Biochemist: The target is a pyridoxamine 5'-phosphate oxidase N-terminal domain-containing protein from a Cloacimonadota bacterium: MTRELKKEIWSYFKDTNIVYLATSANNKPAVRPVTLIFHQDRFFIATGNKDAKIKQIKINNNIEFCLSISDGKNGGYIRGFGQAIFNEDIPTKKEIMDVFEYIKHFWKEPDDPGYILLEIKLAEIEYMKIGKMFARREKI

The starting binder is a nanobody: EVQLVESGGGLVQAGGSLRLSCAASGSISRIFAQGWYRQAPGKQRVVVASILDTGEINYSNSVKGRFTISRDNAKNTVYLQMNSLKPEDTAVYYCWLALTARKTYWGQGTQVTVSS

Modelled complex:
Amino acid sequence: MTRELKKEIWSYFKDTNIVYLATSANNKPAVRPVTLIFHQDRFFIATGNKDAKIKQIKINNNIEFCLSISDGKNGGYIRGFGQAIFNEDIPTKKEIMDVFEYIKHFWKEPDDPGYILLEIKLAEIEYMKIGKMFARREKI
Amino acid sequence: EVQLVESGGGLVQAGGSLRLSCAASGSISRIFAQGWYRQAPGKQRVVVASILDTGEINYSNSVKGRFTISRDNAKNTVYLQMNSLKPEDTAVYYCWLALTARKTYWGQGTQVTVSS
């Protein structure tokens, strides 16, 4: 993927994004909306330790997400493919909690056992540019 | 600017129920997250229940199974149904709302008193 194309695709990610996250465990797919955090070119999901997606990711950490994009008239999308990694580094969990204040309203401390921070390591992107009829698939 | 108004507090016997409401008004295009805190006398303000725009919910362990958070997006209102109330639930209950991941608006609070 060229530097210019990566810059274009990455420009669609805000501080937080509603994406649809697909997981798979025991040959059964599941999908749900999640908040995808974008911070310093890294992608995270803050979630509860008893959430069903955590059980699924522990079995199979391969994931896909889909971000819908639009200019108000026409649509497109970005599909990200990669792995969800449990980031257990307390300084990192604290930084994300401090930057994204809403997390403190769910879990009080960075070491709260209920607070899971997933880091999404992308390997591949599929990009349907707004108004186009076909998608591009690019390795990162 | 956003204003939050809690209602539904009061005095109730142990084992009883109350339903708190928090109506948001002002410049609201999209609510990112909402919830409830409480502050018992002499204690720090603590989380009771939180709900994210994706539908993810968290409850404190002390209220799980007894309290239910819900919302009506058409009215910009979040609710807390409190069942099986205990004297330990006596507190000022504060609603909160976030329009972004980085800023929280707070209500003034409503008193809940549970008598034994």
């Amino acid at each position: 993927m060229t530097r210019e194309l990566k810059k274009e695709i990455w420009s669609y990610f805000k501080d937080t994004n509603i994406v649809y996250l697909a997981t798979s465990a025991n040959n059964k797919p599941a999908v749900r909306p999640v908040t995808l955090i974008f911070h310093q070119d890294r992608f995270f999901i803050a979630t509860g330790n008893k959430d069903a997606k955590i059980k699924q990711i522990k079995i199979n950490n391969n994931i896909e997400f889909c971000l819908s994009i639009s200019d108000g008239k026409n649509g497109g999308y970005i599909r990200g493919f990669g792995q969800a990694i449990f980031n257990e580094d307390i300084p990192t969990k604290k930084e994300i909690m401090d930057v994204f204040e809403y997390i403190k309203h769910f879990w009080k401390e960075p070491d709260d056992p209920g607070y899971i921070l997933l880091e999404i390591k992308l390997a591949e992107i599929e990009y349907m540019k707004i108004g186009k009829m076909f998608a591009r698939r690019e390795k990162i | 600017e956003v204003q939050l108004v809690e209602s539904g507090g009061g005095l109730v016997q142990a084992g009883g129920s109350l339903r708190l409401s928090c109506a948001a008004s002002g410049s609201i295009s999209r609510i990112f997250a909402q919830g409830w805190y409480r502050q018992a006398p002499g204690k720090q303000r603590v989380v009771v229940a939180s709900i994210l725009d994706t539908g993810e919910i968290n409850y404190s362990n002390s209220v799980k199974g007894r309290f239910t958070i819900s919302r009506d997006n058409a009215k910009n209102t979040v609710y807390l149904q409190m069942n099986s109330l205990k004297p330990e639930d006596t507190a000022v209950y504060y609603c909160w709302l976030a329009l972004t991941a980085r800023k929280t608006y707070w209500g003034q609070g409503t008193q809940v008193t549970v008598s034994s």

Structural biologist: All the structures and binding outcomes we discuss are computed, not measured.

Biochemist: Numbering each chain sequentially, the first candidate is S50K/L52I/T104N. Binder S50 and T104 hydrogen-bond to target H105, and L52 rests against target Y102 and F106. After these mutations, how well does it bind?

Structural biologist: Probably far less well than before. No reliable complex is predicted, so there are no new contacts to inspect. A long, charged lysine may not fit where serine meets the target backbone, but any of the three could be responsible.

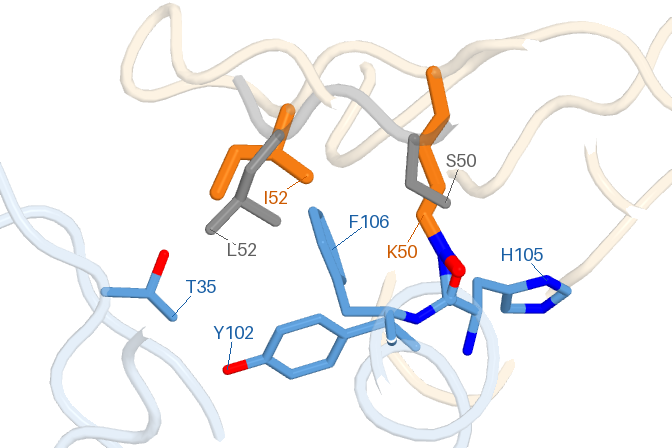
S50K and L52I near target Y102, H105 and F106, with old side chains gray, new ones orange and target residues blue. The close-ups each come from a single predicted structure, whose polar contacts are dashed; the text goes by what most predictions agree on, which may be fewer bonds.

Biochemist: Binder R30 grazes target I18, T54 lies against target P33 and V34, and N58 hydrogen-bonds to the backbone of target F106. Is the binder improved by R30S/T54S/N58Y?

Structural biologist: It appears not; predicted binding worsens. S30 makes no lasting contact, and S54 only brushes the target. Y58 meets target F106 and W107 without the hydrogen bond, while binder E56 shifts from target T47 to T35. These effects can't be separated here.

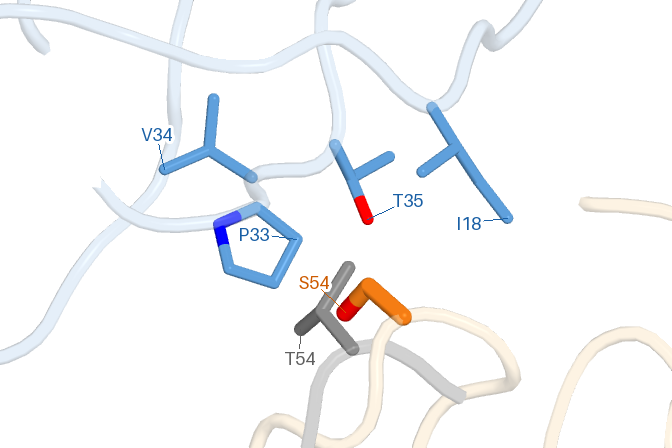
T54S beside target I18, P33, V34 and T35.

Biochemist: Binder L52 contacts target Y102 and F106, E56 bonds with target T47, G48 and K53, and W96 leans on target H105. Does L52K/E56A/W96T reduce affinity?

Structural biologist: Yes, predicted affinity falls sharply, and no dependable binding arrangement emerges. Putting a charge against aromatic rings while stripping away polar bonds and a large ring is plausibly too much at once.

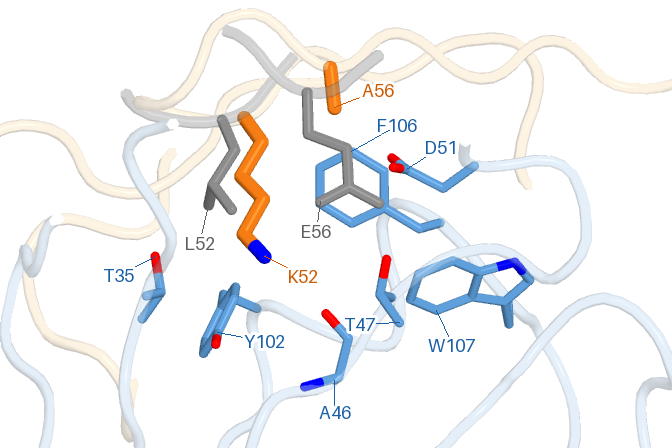
E56A and L52K near target T47, Y102 and F106.

Biochemist: Binder A98, in CDR3, has no stable contact with the target. Tell me whether the A98M variant gains or loses affinity.

Structural biologist: It gains a great deal of predicted affinity and becomes the parent sequence. Methionine reaches target E101 and Y102, and binder T104 adds a hydrogen bond to that glutamate, although binder E56 lets go of target T47 and G48. The longer, flexible side chain probably fills space against the helix that alanine leaves empty.

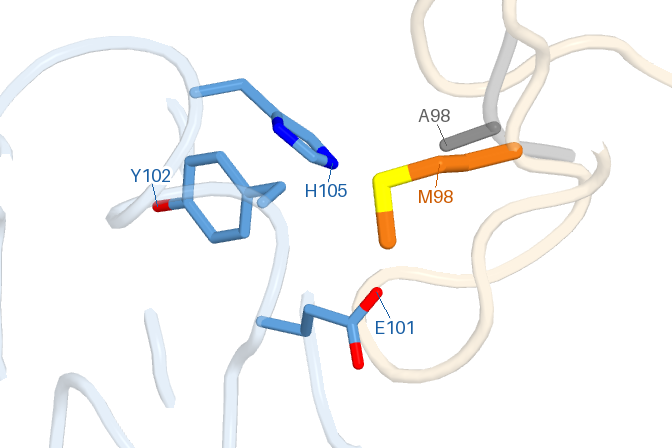
A98M beside target E101, Y102 and H105.

Biochemist: In CDR2, binder T54 now touches target I18, P33 and V34. Could T54S alone weaken the interaction?

Structural biologist: Unlikely; it is predicted to stay similar. Serine keeps only target I18, but binder E56 gains contact with target V34 and hydrogen bonds to T35. The gains and losses may cancel, and the parent sequence keeps threonine.

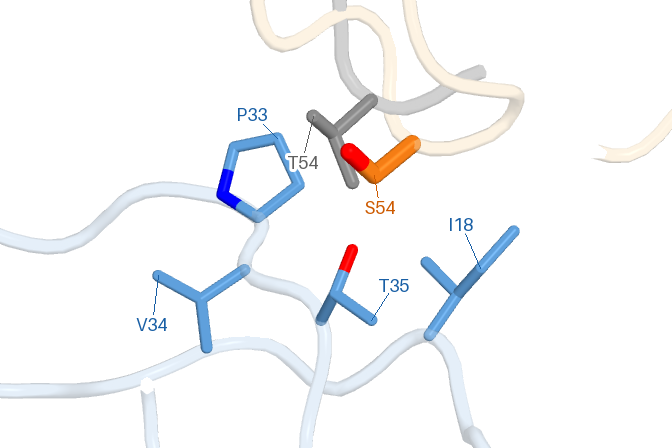
T54S among target I18, P33, V34 and T35.

Biochemist: Binder S50 bonds to the backbone of target H105, R102 forms a salt bridge with target D15, and T104 bonds to target E101 and H105. Does S50Y/R102H/T104D represent an improvement?

Structural biologist: No, a large predicted regression, with no convincing placement on the target. Tyrosine may crowd the helix, mostly neutral histidine is a poor salt-bridge partner, and aspartate could repel target E101. None of these is isolated.

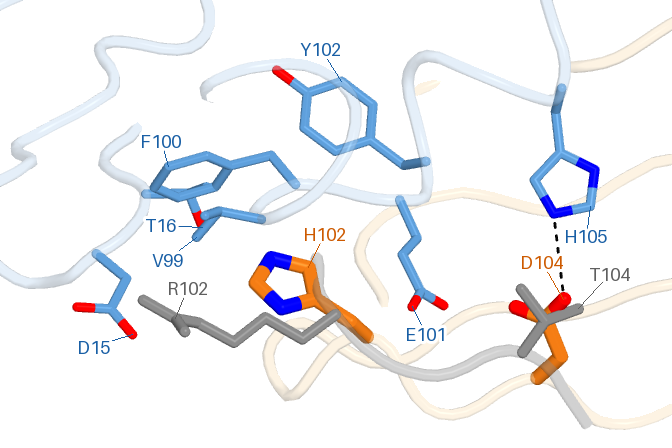
R102H and T104D near target D15, E101 and H105.

Biochemist: In the parent sequence, binder N58 in CDR2 simply rests against target F106. After N58G, how well does it bind?

Structural biologist: Better than before, the prediction suggests, so G58 joins the parent sequence. Glycine hardly reaches target F106, and binder V47 loses contact with target H105, so the contacts don't explain the gain. Less bulk or more backbone freedom might help.

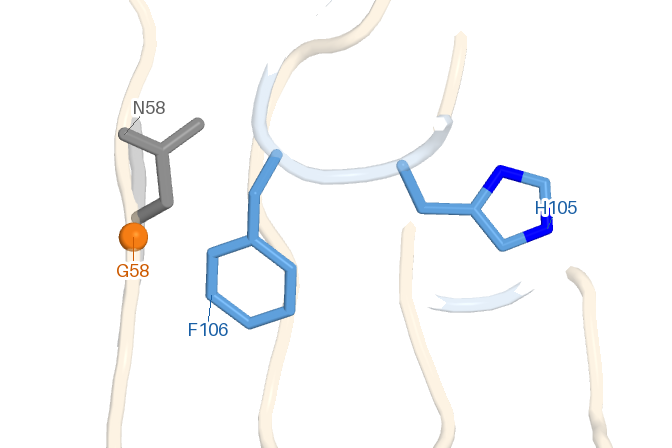
N58G beside target H105 and F106.

Biochemist: Binder A33 and Q34, in CDR1, make no lasting target contact, while T54 still meets target I18, P33 and V34. Is the binder improved by A33G/Q34M/T54S?

Structural biologist: It appears so; predicted binding strengthens, and all three enter the parent sequence. S54 keeps target I18, and binder E56 again engages target V34 and T35. G33 and M34 stay off the target. Since T54S alone is neutral in the earlier background, the CDR1 mutations may help indirectly, perhaps through loop shape.

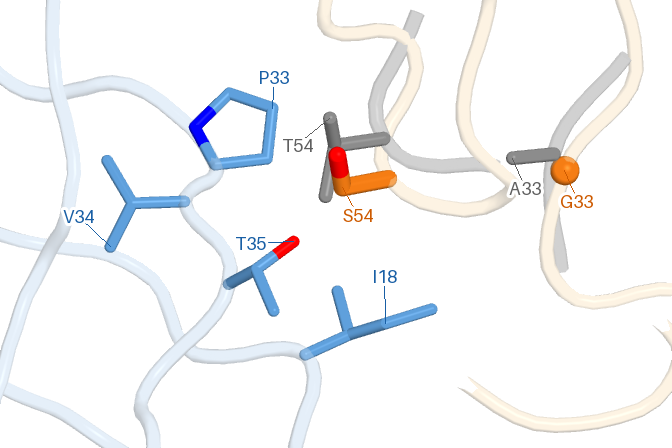
T54S and A33G with target I18, P33, V34 and T35.

Biochemist: So binder M34 has no target partner, S54 touches target I18, and G58 skims target F106. Does M34Q/S54I/G58Y reduce affinity?

Structural biologist: Yes, modelled affinity drops. I54 adds target P33 and V34, and Y58 presses against target F106. However, binder F32, D53 and E56 lose their contacts with target T16, I18 and V34, respectively. The larger side chains may displace their neighbours, though reverting position 34 could also matter.

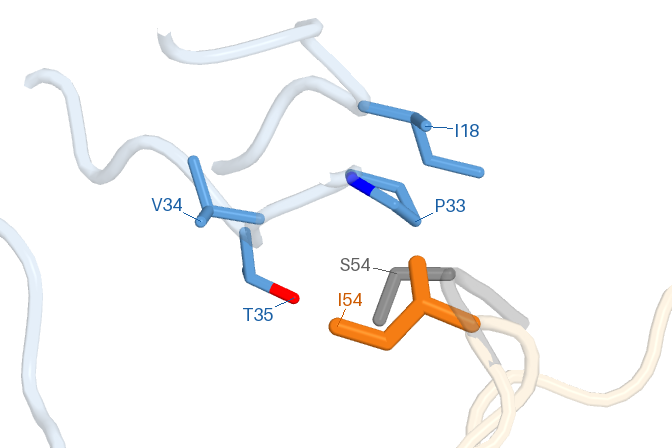
S54I beside target I18, P33 and V34.

Biochemist: In CDR3, binder W96 contacts target H105, M98 lies against target E101 and Y102, and R102 pairs with target D15 and touches V99. Does W96I/M98N/R102N gain or lose affinity?

Structural biologist: It loses heavily in the prediction. I96 still touches target H105 and N98 hydrogen-bonds to it, but binder S50 loses its bond to that histidine and binder W106 its packing there. N102 makes only glancing contacts, with no salt bridge. The new hydrogen bond seemingly can't replace the lost packing and charge pairing.

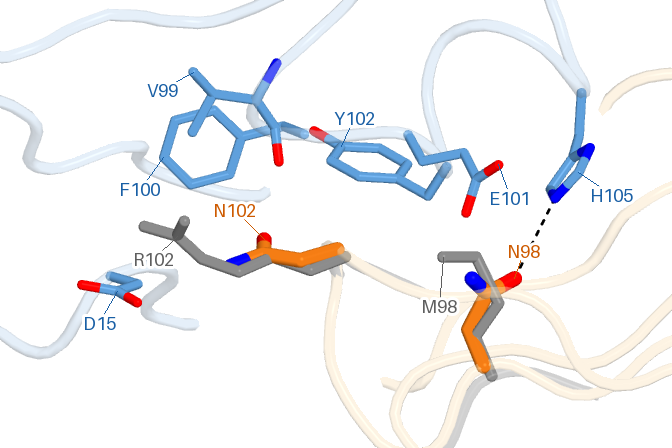
R102N and M98N near target D15, E101, Y102 and H105.

Biochemist: Binder F32, in CDR1, nestles against target T16, T35 and Y102. Could F32V weaken the interaction?

Structural biologist: Yes, it is predicted to weaken it. Valine only grazes target T16. Binder S54 gains a hydrogen bond to target T35, and binder A101 reaches target T16, without making up the loss. Valine is probably too short to span the target's strands and helix as the ring does.

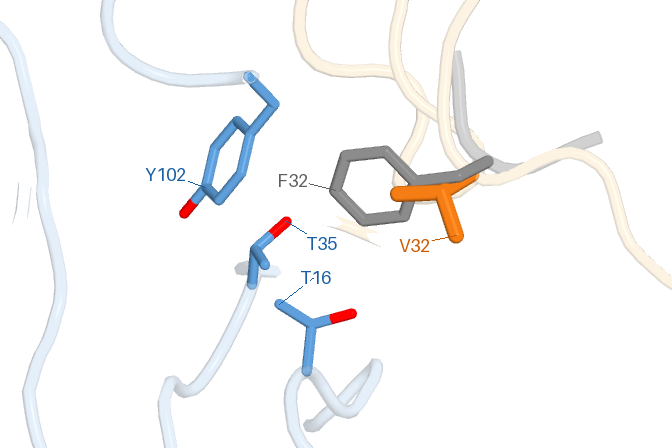
F32V among target T16, T35 and Y102.

Biochemist: Binder D53 touches target I18, E56 contacts target V34 and hydrogen-bonds to T35, and A101 pairs its backbone with that of target E101 and Y102. Is D53V/E56I/A101S an improvement?

Structural biologist: No, a severe computed regression, with no trustworthy complex. Isoleucine can't make glutamate's side-chain hydrogen bonds, which is one plausible cause, but the other mutations may contribute.

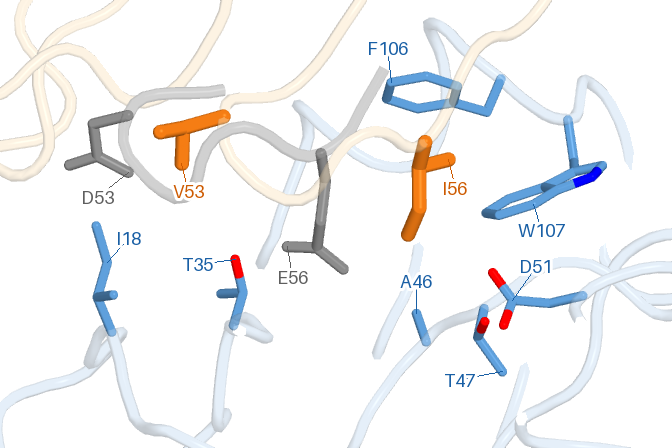
E56I and D53V near target I18, T35 and T47.

Biochemist: Back to binder S54, against target I18. After S54E, how well does the nanobody bind?

Structural biologist: Less well than before, by the prediction. E54 keeps target I18, adds V34 and hydrogen-bonds to T35. But binder D53 loses target I18, and binder E56 gives up target V34 and the T35 backbone, ending up near the like-charged target D51. The new glutamate seems to compete for its neighbour's site.

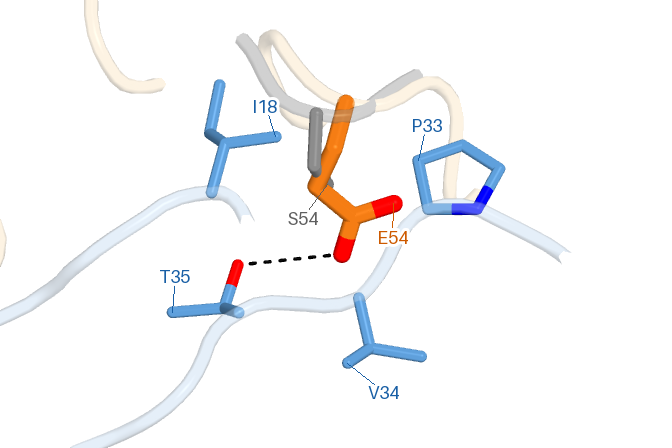
S54E beside target I18, V34 and T35.

Biochemist: Binder G33 has no regular target contact, S54 meets target I18, and G58 brushes target F106. Is the binder improved by G33A/S54T/G58Y?

Structural biologist: It appears not; modelled binding worsens. A33 stays off the target, T54 adds target P33 and V34, and Y58 lies against target F106. Binder E56 trades its bonds to target T35 for a salt bridge with target K53, close to the negative D51. That may be a poor trade, though tyrosine 58 also recurs among weaker candidates.

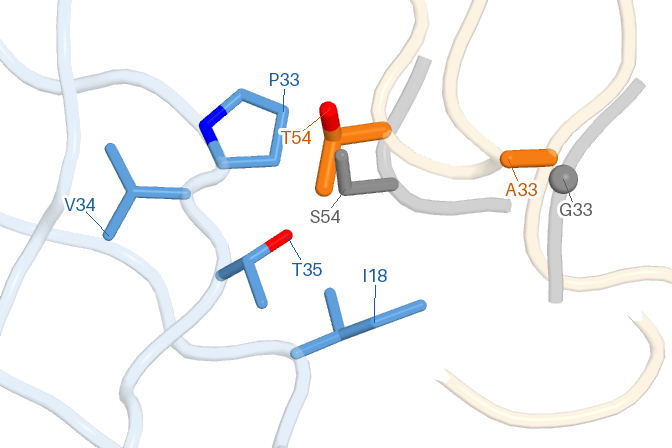
S54T and G33A with target I18, P33, V34 and T35.

Biochemist: Binder D53, in CDR2, sits against target I18. Does D53N reduce affinity?

Structural biologist: No, predicted affinity stays about the same, and the parent sequence is unchanged. Asparagine is similar in size and keeps the contact, suggesting that the charge matters little here.

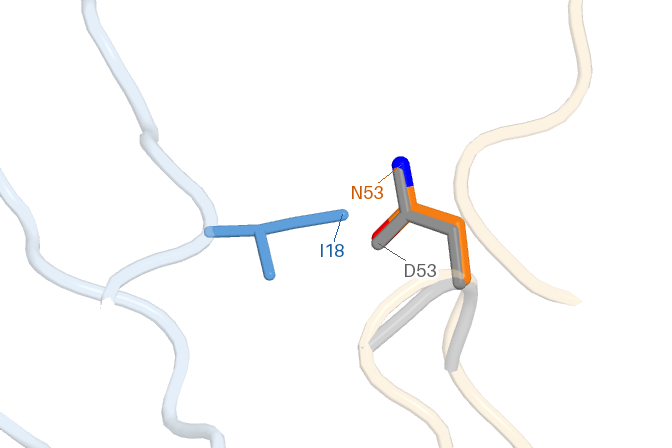
D53N beside target I18.

Biochemist: Binder S54 contacts target I18, G58 skims target F106, and M98 rests on target E101 and Y102. Tell me whether S54T/G58Y/M98A gains or loses affinity.

Structural biologist: It suffers a large predicted loss. T54 adds target V34 and Y58 meets target F106, but binder E56 loses target V34 and T35, and A98 no longer reaches the helix. Given what A98M does alone, removing methionine is probably a major part of it.

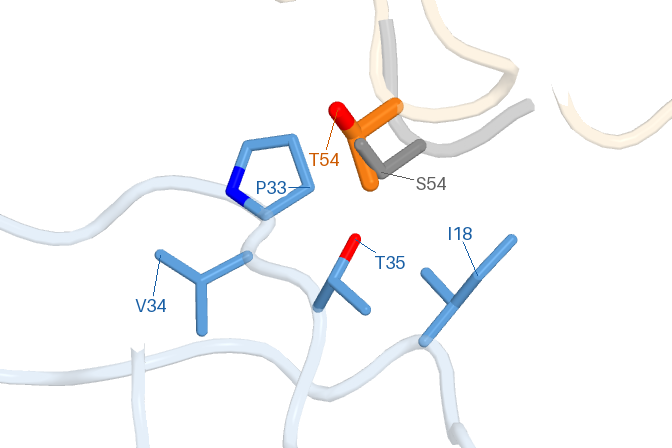
S54T near target I18, V34 and T35.

Biochemist: Which candidate is best overall?

Structural biologist: The one carrying A33G/Q34M/T54S/N58G/A98M, which is predicted to bind far better than the starting nanobody and has a confidently modelled interface: EVQLVESGGGLVQAGGSLRLSCAASGSISRIFGMGWYRQAPGKQRVVVASILDSGEIGYSNSVKGRFTISRDNAKNTVYLQMNSLKPEDTAVYYCWLMLTARKTYWGQGTQVTVSS

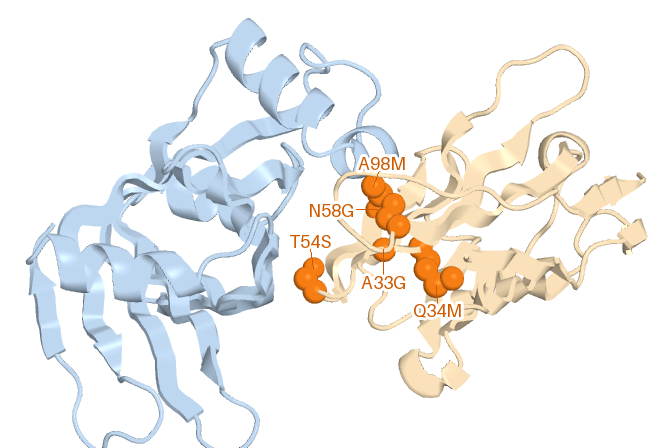
The whole final complex, with the target pale blue, the binder pale orange and side chains that differ from the start as orange spheres.

Biochemist: What does this target want from a binder, then?

Structural biologist: The predictions favor hydrophobic and aromatic packing around the target helix bearing E101, Y102, H105 and F106. Methionine at binder position 98 and phenylalanine at 32 have the clearest support, from single mutations. Binder L52 covers target Y102 and F106, while binder Y37, V47, W96 and W106 surround target H105.

They also favor keeping the polar anchors, though the evidence comes from combined mutations: small hydroxyl side chains at binder 50 and 104 for the helix, arginine at 102 for target D15, and glutamate at 56 for target T35. Binder A101 adds backbone pairing.

In CDR2, small residues fare best, with glycine at 58 and serine at 54, the latter together with G33 and M34 in CDR1. Position 53 accepts aspartate or asparagine. The predictions argue against shrinking 32 or 98, against glutamate at 54 and, less certainly, against bulk at 50 or 58 or a charge at 52. An added contact seems to help when it fills empty space, and to be worth little when it mainly displaces a neighbour.